A methionine on a helix of the target, a cytidine and deoxycytidylate deaminase domain-containing protein, lies near the middle of this site, with charged and polar side chains around it. The binder is an antibody Fv. All structures and binding changes here come from computational prediction, not from measurement.

The target sequence is: MCQQHISAFVYDKRGRLLSSGQNSYIKTHPLQARIAAEVGEPHKVFLHAEVAALVKCDWDKAHRILVTRYNKQGKPLLAKPCKVCHQIIGMTNIKIVEHT

The starting heavy and light chains are: VH: EVQLQESGPSLVKPSQTLSLTCSVTGDSVTTFHASWIRKFPGNKLEYMGYILLDGRTNYHPSLKSRISITRDTSKNQYYLQLNSVTTEDTATYYCASLLLNVWGAGTTVTVSS VL: DIVLTQSPATLSVTPGDSVSLSCRASQSVDYLLHWYQQKSHESPRLLIKYADELESGIPSRFSGSGSGTDFTLSINSVETEDFGMYFCQQGIQGLWTFGGGTKLEIK

Computed backbone of the complex, before any changes:
């Protein structure tokens, strides 16, 4: 089983780190579950790194999010936010979405 | 099936506070999230803000100094307050689901002396 | 501030015609572009989400296409109940904005 290591980092306009998060294959979150159902992907209930970071920060200050993904060997992989996370990021004031 | 219904005054005087209620049936405000949208004369739509199932809010920057969106879990209702209204706040006000796939019928508010 | 420009402002057609409505964004909205219909004295109704996904219960004569800055709503064989206003809305950057609308009217 190849588990992905996804992390997300949220920064304010001044570049200060507001929060960070990691994905989980065990934990869920009500915001993610509700949005996943509403976007037509109700099976995507497990916590994504972006949601983990965003629920821990002040959305008024959130300006930039960086999403990183590495395989078990530590090599970077594409980490574009999925539809659920894209939708949730779009609910914030984030202007800059960066990913590996 | 979720249903939303707006209620409140149809006439508000300038400088007063506009207060509207959105009553929810078919879901709970603790597991639902809601938006407030208004339509001005001339068919321009404006997304005013929202409240999430955990109580987190976000507001349109031009309204941020005078808008408040809240909820009452015991009454299963959302509320919109807009302070210091002017005639430019005359509009039809809607509550809707966050992703705008469910809308209330709307309530028309006129701001006039 | 993302501006959505819809064209034409008014489109006059005969039932049975096929039409396309344009929405152009001032900067990329990726695929987070949604389409709504509003008839007189009714609330808006979601038609298309995420550029090209048909909302449940919407007739298949409606379709959406595009990505980035240039989007199209198509109606294949317009029916009499389709006349009204059509709005696009971007969902990529909060708080979200709407286009100015296109009025679809009977010729």
């Amino acid at each position: 089983m190849c588990q992905q290591h996804i992390s997300a980092f949220v920064y304010d306009k001044r570049g200060r780190l507001l929060s960070s998060g990691q994905n989980s294959y065990i934990k869920t979150h009500p915001l993610q579950a509700r949005i996943a159902a509403e976007v037509g992907e109700p099976h995507k209930v497990f916590l994504h790194a972006e949601v983990a970071a965003l629920v821990k920060c002040d959305w008024d200050k959130a300006h930039r999010i960086l999403v990183t993904r590495y395989n078990k060997q530590g090599k970077p992989l594409l980490a574009k936010p999925c539809k659920v996370c894209h939708q949730i990021i779009g609910m914030t004031n984030i202007k800059i979405v960066e990913h590996t | 099936e979720v249903q939303l219904q707006e209620s409140g005054p149809s006439l508000v005087k300038p400088s007063q506070t506009l207060s509207l209620t959105c009553s929810v049936t078919g879901d709970s405000v603790t597991t639902f999230h809601a938006s407030w949208i208004r339509k001005f004369p001339g068919n321009k739509l404006e997304y005013m803000g929202y409240i999430l199932l955990d109580g987190r809010t976000n507001y349109h920057p031009s309204l941020k100094s005078r808008i408040s969106i809240t909820r009452d879990t015991s009454k299963n209702q959302y509320y919109l307050q807009l302070n210091s209204v002017t005639t430019e706040d005359t509009a039809t006000y809607y509550c809707a689901s966050l992703l705008l796939n469910v809308w209330g019928a709307g309530t028309t508010v006129t701001v006039s002396s | 501030d993302i501006v959505l420009t819809q064209s034409p402002a008014t489109l006059s057609v005969t039932p049975g015609d096929s039409v396309s409505l344009s929405c152009r964004a001032s900067q990329s909205v990726d695929y987070l572009l949604h389409w709504y219909q509003q008839k007189s004295h009714e609330s808006p109704r979601l038609l298309i989400k995420y550029a090209d996904e048909l909302e449940s219960g919407i007739p298949s004569r409606f379709s959406g296409s595009g990505s980035g800055t240039d989007f199209t709503l198509s109606i294949n064989s317009v029916e009499t109940e389709d006349f009204g206003m059509y709005f696009c809305q971007q969902g990529i950057q909060g708080l979200w904005t709407f286009g100015g609308g296109t009025k679809l009217e009977i010729k």

Numbering runs sequentially along each chain, with no antibody scheme applied, and residues without a heavy-chain or light-chain label belong to the target. The methionine is Met91. At the outset, the heavy chain covers it along with Trp59 and Arg34, while the light chain faces Lys83, His86 and Gly90. Each design is compared with the reference, the best design so far.

The first design makes heavy-chain Tyr50→Arg + Leu99→Tyr, and the reference is predicted to be by far the better binder. Heavy-chain Tyr50, in CDR-H2, lies against Trp59 and Met91 and hydrogen-bonds to the Met91 backbone, while heavy-chain Leu99, in CDR-H3, meets Glu38 and Gln87. The variant has no reliable placement on the target. A charge beside nonpolar groups, or extra bulk in CDR-H3, could be responsible.

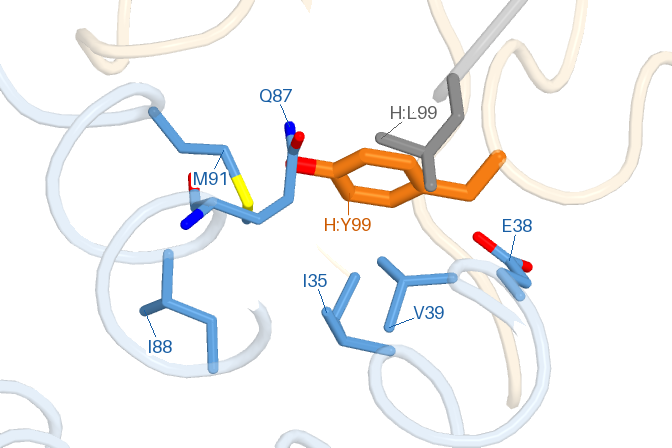
Heavy-chain Leu99→Tyr is overlaid on the earlier pose near Glu38, Gln87 and Met91, with the old side chain gray, the new one orange and target residues blue. These views use one predicted model apiece and draw its polar contacts as dashes; some don't hold up in repeat predictions, and the text doesn't count them.

With heavy-chain Tyr50→Met + light-chain Ile92→Ser, the design is expected to be a much weaker binder. Its binding geometry is uncertain. Methionine keeps the tyrosine's hydrophobicity but offers neither a ring for Trp59 nor a hydroxyl for the Met91 backbone. Light-chain Ile92, in CDR-L3, only grazes Gly90, so suspicion falls mainly on the lost tyrosine.

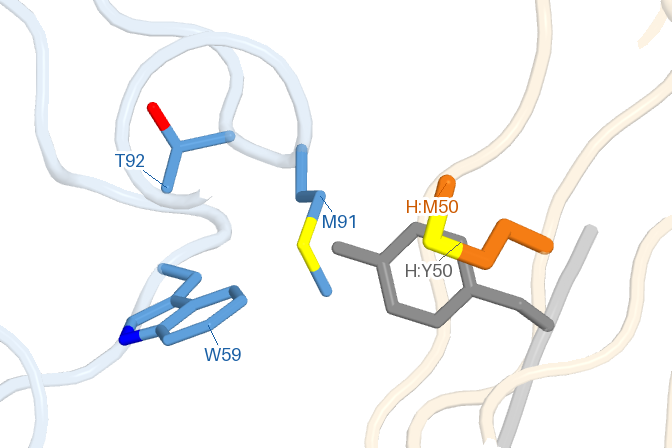
Heavy-chain Tyr50→Met is shown beside Trp59, Met91 and Thr92.

Following light-chain Tyr31→Trp + Trp96→Val, the modelled complex is far less stable. Light-chain Tyr31, in CDR-L1, rests on Lys83 and His86 and hydrogen-bonds to the latter. Light-chain Trp96, in CDR-L3, covers Gly90 and Met91 and bonds to the Gly90 backbone. No dependable pose emerges. Glycine leaves a helix backbone open to a flat ring, an opportunity that the small, nonpolar valine probably wastes.

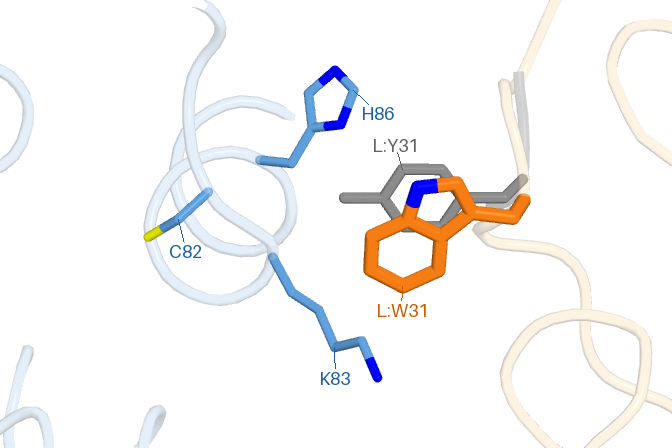
Light-chain Tyr31→Trp is overlaid on the earlier pose near Lys83 and His86.

Introducing heavy-chain Asp27→Tyr + Leu98→Gly increases predicted affinity, and this design becomes the reference. In CDR-H1, the aspartate's salt bridge to Arg34 disappears, and the tyrosine finds no lasting partner. In CDR-H3, the leucine's contact with Met91 gives way to a glycine that brushes Glu38. Heavy-chain Phe32 takes over from heavy-chain His33 against Arg34, and heavy-chain Leu52 leaves Met91. These contacts do not readily explain the gain, though removing bulk may let the loops settle better.

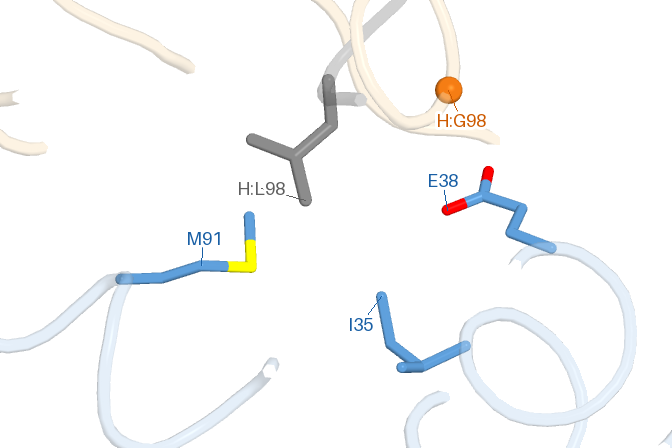
Heavy-chain Leu98→Gly is shown near Ile35, Glu38 and Met91.

For heavy-chain His33→Tyr + Gly98→Arg, the computed verdict is a large loss. In the reference, heavy-chain His33 hydrogen-bonds to Glu38 and touches Met91, while the glycine takes up almost no room. The variant cannot be positioned with confidence. Arginine might seem a natural partner for Glu38, but two larger side chains may overfill this space.

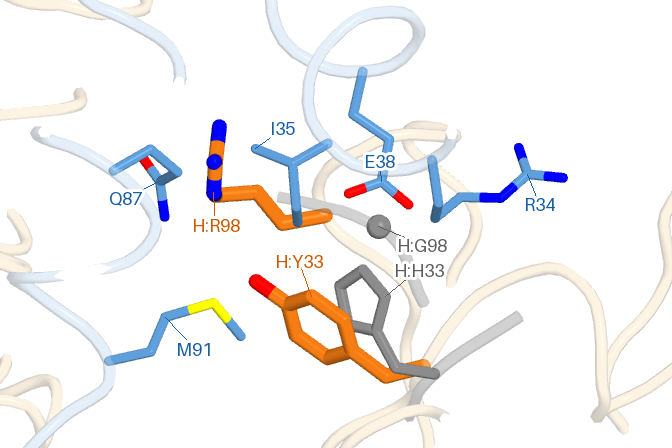
Heavy-chain His33→Tyr + Gly98→Arg are overlaid on the earlier pose near Glu38, Gln87 and Met91.

Between the reference and heavy-chain Arg56→Trp + light-chain Trp96→Asn, the prediction strongly favors the reference. Heavy-chain Arg56, in CDR-H2, lies along Trp59 and hydrogen-bonds to the backbones of Val55 and Cys57. Tryptophan has fewer donors to offer there, and asparagine has little surface with which to cover Gly90 and Met91. Either shortcoming could explain why the variant's pose is unresolved.

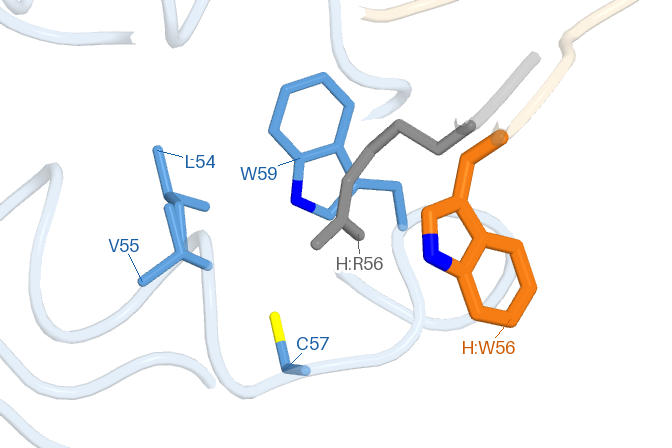
Heavy-chain Arg56→Trp is overlaid on the earlier pose near Val55, Cys57 and Trp59.

The design with light-chain Leu32→Val + Glu53→Pro is a weaker binder in the model. Valine keeps the leucine's CDR-L1 contact with His86, but proline gives up the CDR-L2 salt bridge to Lys83. Light-chain Tyr31, Tyr50 and Gly94 lose hydrogen bonds to His86, Gln87 and Thr92, respectively. New heavy-chain packing on Val55, Met91 and Thr92 apparently fails to make up for the weakened polar network.

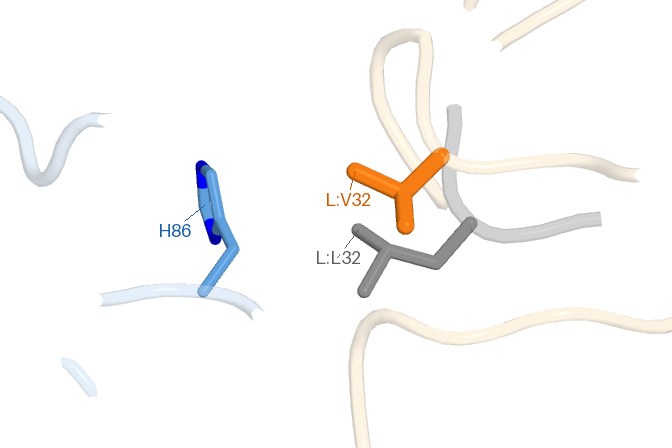
Light-chain Leu32→Val is shown against His86.

After heavy-chain Leu99→Trp + light-chain Tyr50→Asp, the complex is predicted to be much less stable. The leucine fits against Glu38, Val39 and Gln87, where tryptophan may be too large. The tyrosine, in CDR-L2, packs against Val39 and Lys83 and hydrogen-bonds to Gln87. Aspartate could in principle attract Lys83, but it sacrifices the ring's reach and surface, and no convincing pose results.

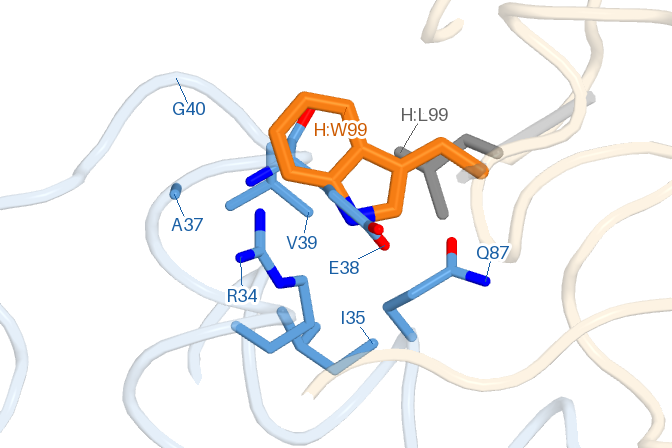
Heavy-chain Leu99→Trp is overlaid on the earlier pose near Glu38, Val39 and Gln87.

Making heavy-chain Leu53→Thr + light-chain Tyr50→Asp sharply lowers expected affinity. The leucine, in CDR-H2, covers Pro30, Leu31 and Arg34, a largely nonpolar patch that the shorter, polar threonine probably suits less well. Again the placement is uncertain. Sharing the aspartate with the previous design makes that edit a suspect, although it is never tested alone.

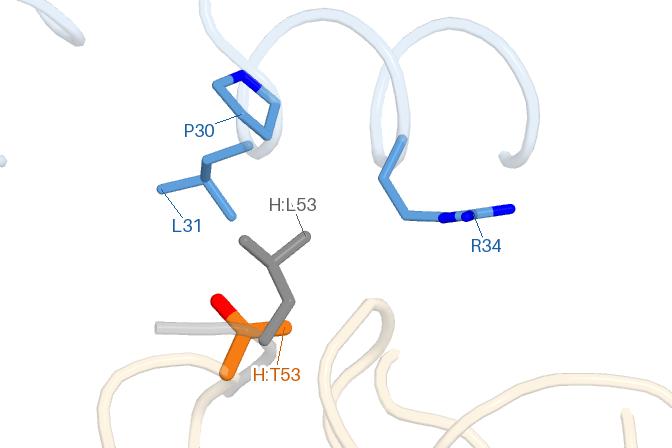
Heavy-chain Leu53→Thr is shown beside Pro30, Leu31 and Arg34.

Light-chain Tyr31→Ala + Glu53→Val is computed to be a major loss. Neither new side chain holds a consistent contact with the target. Alanine gives up the tyrosine's packing on Lys83 and His86 and its hydrogen bond, while valine cannot form the salt bridge. Lys83 thus loses partners for both its hydrocarbon stem and its charged tip, which plausibly accounts for the drop.

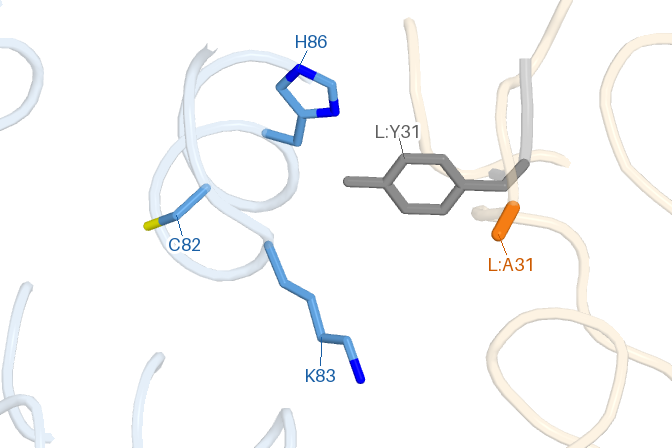
Light-chain Tyr31→Ala is shown beside Cys82, Lys83 and His86.

Set against heavy-chain His33→Tyr + Leu53→Trp, the reference remains the better predicted binder. The tyrosine keeps the histidine's contacts and adds a hydrogen bond to Gln87, but the tryptophan misses Pro30 while retaining Leu31 and Arg34. Heavy-chain Phe32 shifts from Arg34 to Glu38, light-chain Tyr31 moves its hydrogen bond from His86 to the Lys83 backbone, and light-chain Gly94 loses its bond to Thr92. The larger rings may disturb the overall fit. Since this tyrosine can be accommodated, the arginine at heavy-chain position 98 looks the likelier obstacle in the earlier pairing.

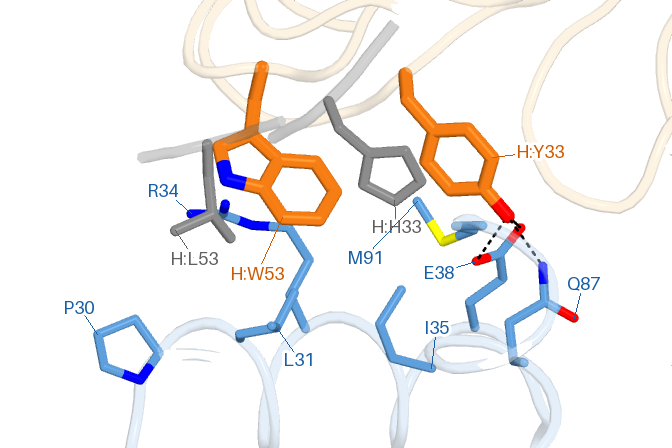
Heavy-chain His33→Tyr + Leu53→Trp are shown with Pro30, Leu31, Arg34, Glu38, Gln87 and Met91.

Carrying light-chain Leu32→Phe + Leu95→Pro, the design is predicted to bind more strongly and becomes the reference. Phenylalanine reaches both His86 and Gln87, where leucine meets only His86. Proline replaces a residue with no regular target contact and just skims Lys95, though it may stiffen CDR-L3. Light-chain Ile92 now meets His86 and heavy-chain Leu52 meets Leu31. The broader packing seems to outweigh the loss of the hydrogen bond from light-chain Tyr31 to His86.

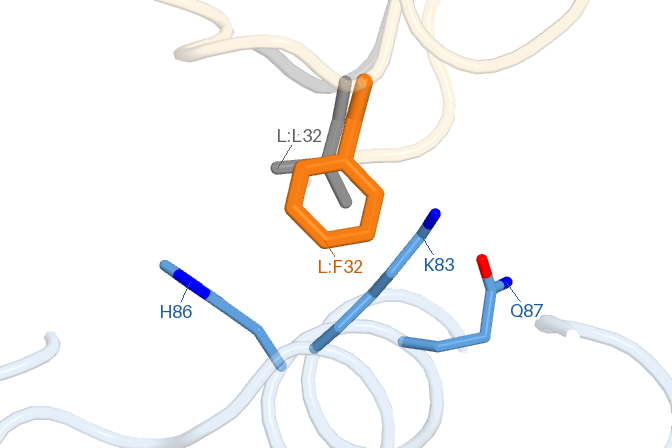
Light-chain Leu32→Phe is shown beside Lys83, His86 and Gln87.

Following heavy-chain Phe32→Leu + light-chain Gly94→Glu, the computed stability of the complex falls steeply. The phenylalanine rests on Arg34, and the glycine, in CDR-L3, uses its backbone to hydrogen-bond with Gly90 and Lys95. The variant yields no trustworthy pose. Such a close backbone approach may leave no room for glutamate, even with a lysine nearby.

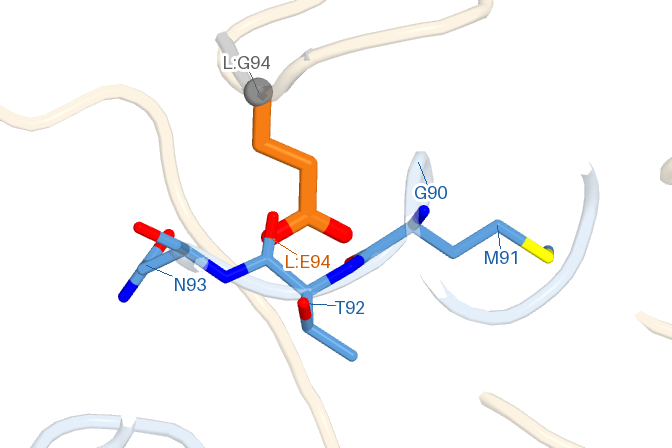
Light-chain Gly94→Glu is overlaid on the earlier pose near Gly90, Met91, Thr92 and Asn93.

Introducing heavy-chain Leu53→Phe + light-chain Ile92→Phe raises modelled affinity, giving a new reference. The heavy-chain ring adds Leu31 to the leucine's current contacts, Pro30 and Arg34. Light-chain Phe92 keeps the packing on His86 and adds a hydrogen bond to it through its own backbone, while light-chain Phe32 extends to Lys83. Heavy-chain Phe32, Leu52 and Arg56 release Arg34, Leu31 and Val55, respectively. Both new rings appear to suit their patches, but their contributions cannot be separated.

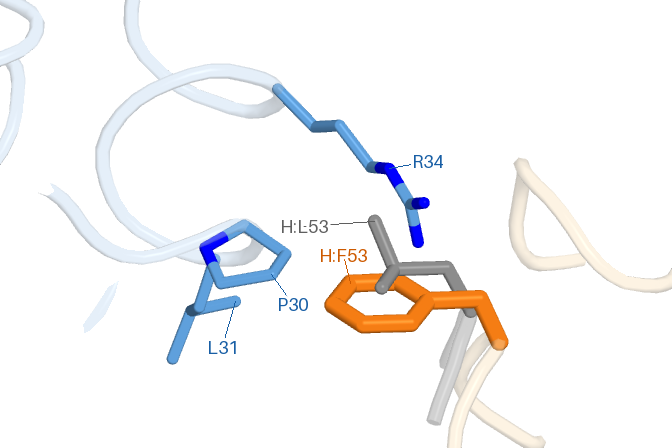
Heavy-chain Leu53→Phe is shown against Pro30, Leu31 and Arg34.

The predicted verdict on heavy-chain Arg56→Leu + light-chain Gly94→Glu is a severe loss. Leucine might still touch Trp59, but it cannot replace the arginine's hydrogen bond to the Cys57 backbone. Glutamate may again crowd the approach to Gly90. The pose is too uncertain to show which matters more.

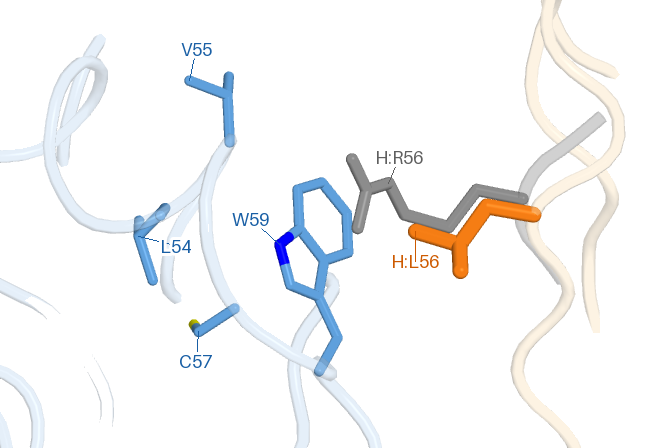
Heavy-chain Arg56→Leu is overlaid on the earlier pose near Val55, Cys57 and Trp59.

Of the reference and light-chain Phe32→Leu + Phe92→Ile, which restores two starting residues, the reference is expected to bind better. Leucine keeps His86 but loses Lys83 and Gln87, and isoleucine leaves His86 for a glancing contact with Gly90. Light-chain Gly94 also loses its Gly90 bond. Heavy-chain His33 regains Met91, and hydrogen bonds return from light-chain Tyr31 to His86 and from heavy-chain Arg56 to Val55, without making up the difference. This supports the two rings as a pair.

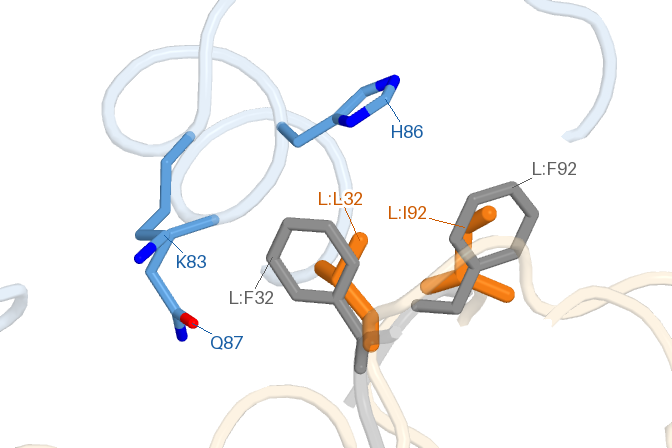
Light-chain Phe32→Leu + Phe92→Ile are shown with Lys83, His86 and Gln87.

The best design overall therefore carries heavy-chain Asp27→Tyr + Leu53→Phe + Leu98→Gly and light-chain Leu32→Phe + Ile92→Phe + Leu95→Pro. It is predicted to bind far better than the start, with a confidently modelled interface.

Its sequences are: VH: EVQLQESGPSLVKPSQTLSLTCSVTGYSVTTFHASWIRKFPGNKLEYMGYILFDGRTNYHPSLKSRISITRDTSKNQYYLQLNSVTTEDTATYYCASGLLNVWGAGTTVTVSS VL: DIVLTQSPATLSVTPGDSVSLSCRASQSVDYFLHWYQQKSHESPRLLIKYADELESGIPSRFSGSGSGTDFTLSINSVETEDFGMYFCQQGFQGPWTFGGGTKLEIK

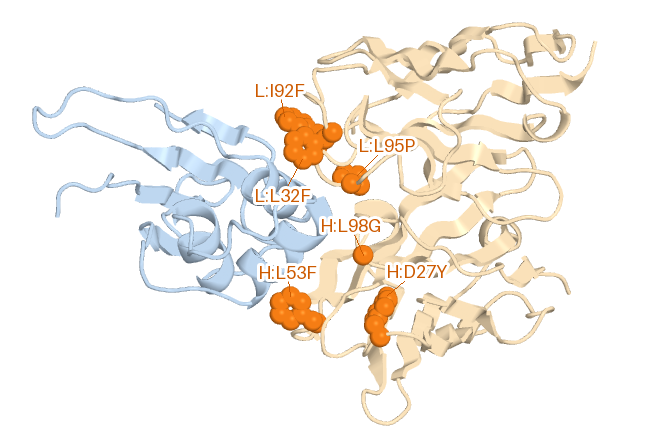
The whole final complex is shown with the target pale blue, the binder pale orange and side chains that differ from the start as orange spheres.

For this target, the predictions favor aromatic cover of the helix bearing Lys83, His86 and Gln87, supplied by light-chain Tyr31, Phe32, Tyr50 and Phe92. Around Gly90 and Met91, they favor rings that also hydrogen-bond to the backbone, heavy-chain Tyr50 and light-chain Trp96, with glycine at light-chain position 94. Phenylalanine at heavy-chain position 53 suits Pro30, Leu31 and Arg34, while leucine at heavy-chain position 99 fits Glu38, Val39 and Gln87. At the rim, the preferred design keeps heavy-chain Arg56 along Trp59 and bonded to Cys57, and pairs light-chain Glu53 with Lys83, light-chain Asp30 with Lys80, and heavy-chain Lys64 with Asp60.

The predictions argue against trading the central rings for small or charged residues, removing the partners of Lys83, or adding bulk at heavy-chain positions 98 and 99 or light-chain position 94. Size has limits even where a ring fits, since designs with threonine or tryptophan at heavy-chain position 53 both fall behind. Because every design changes two residues, these preferences remain inferences from paired edits.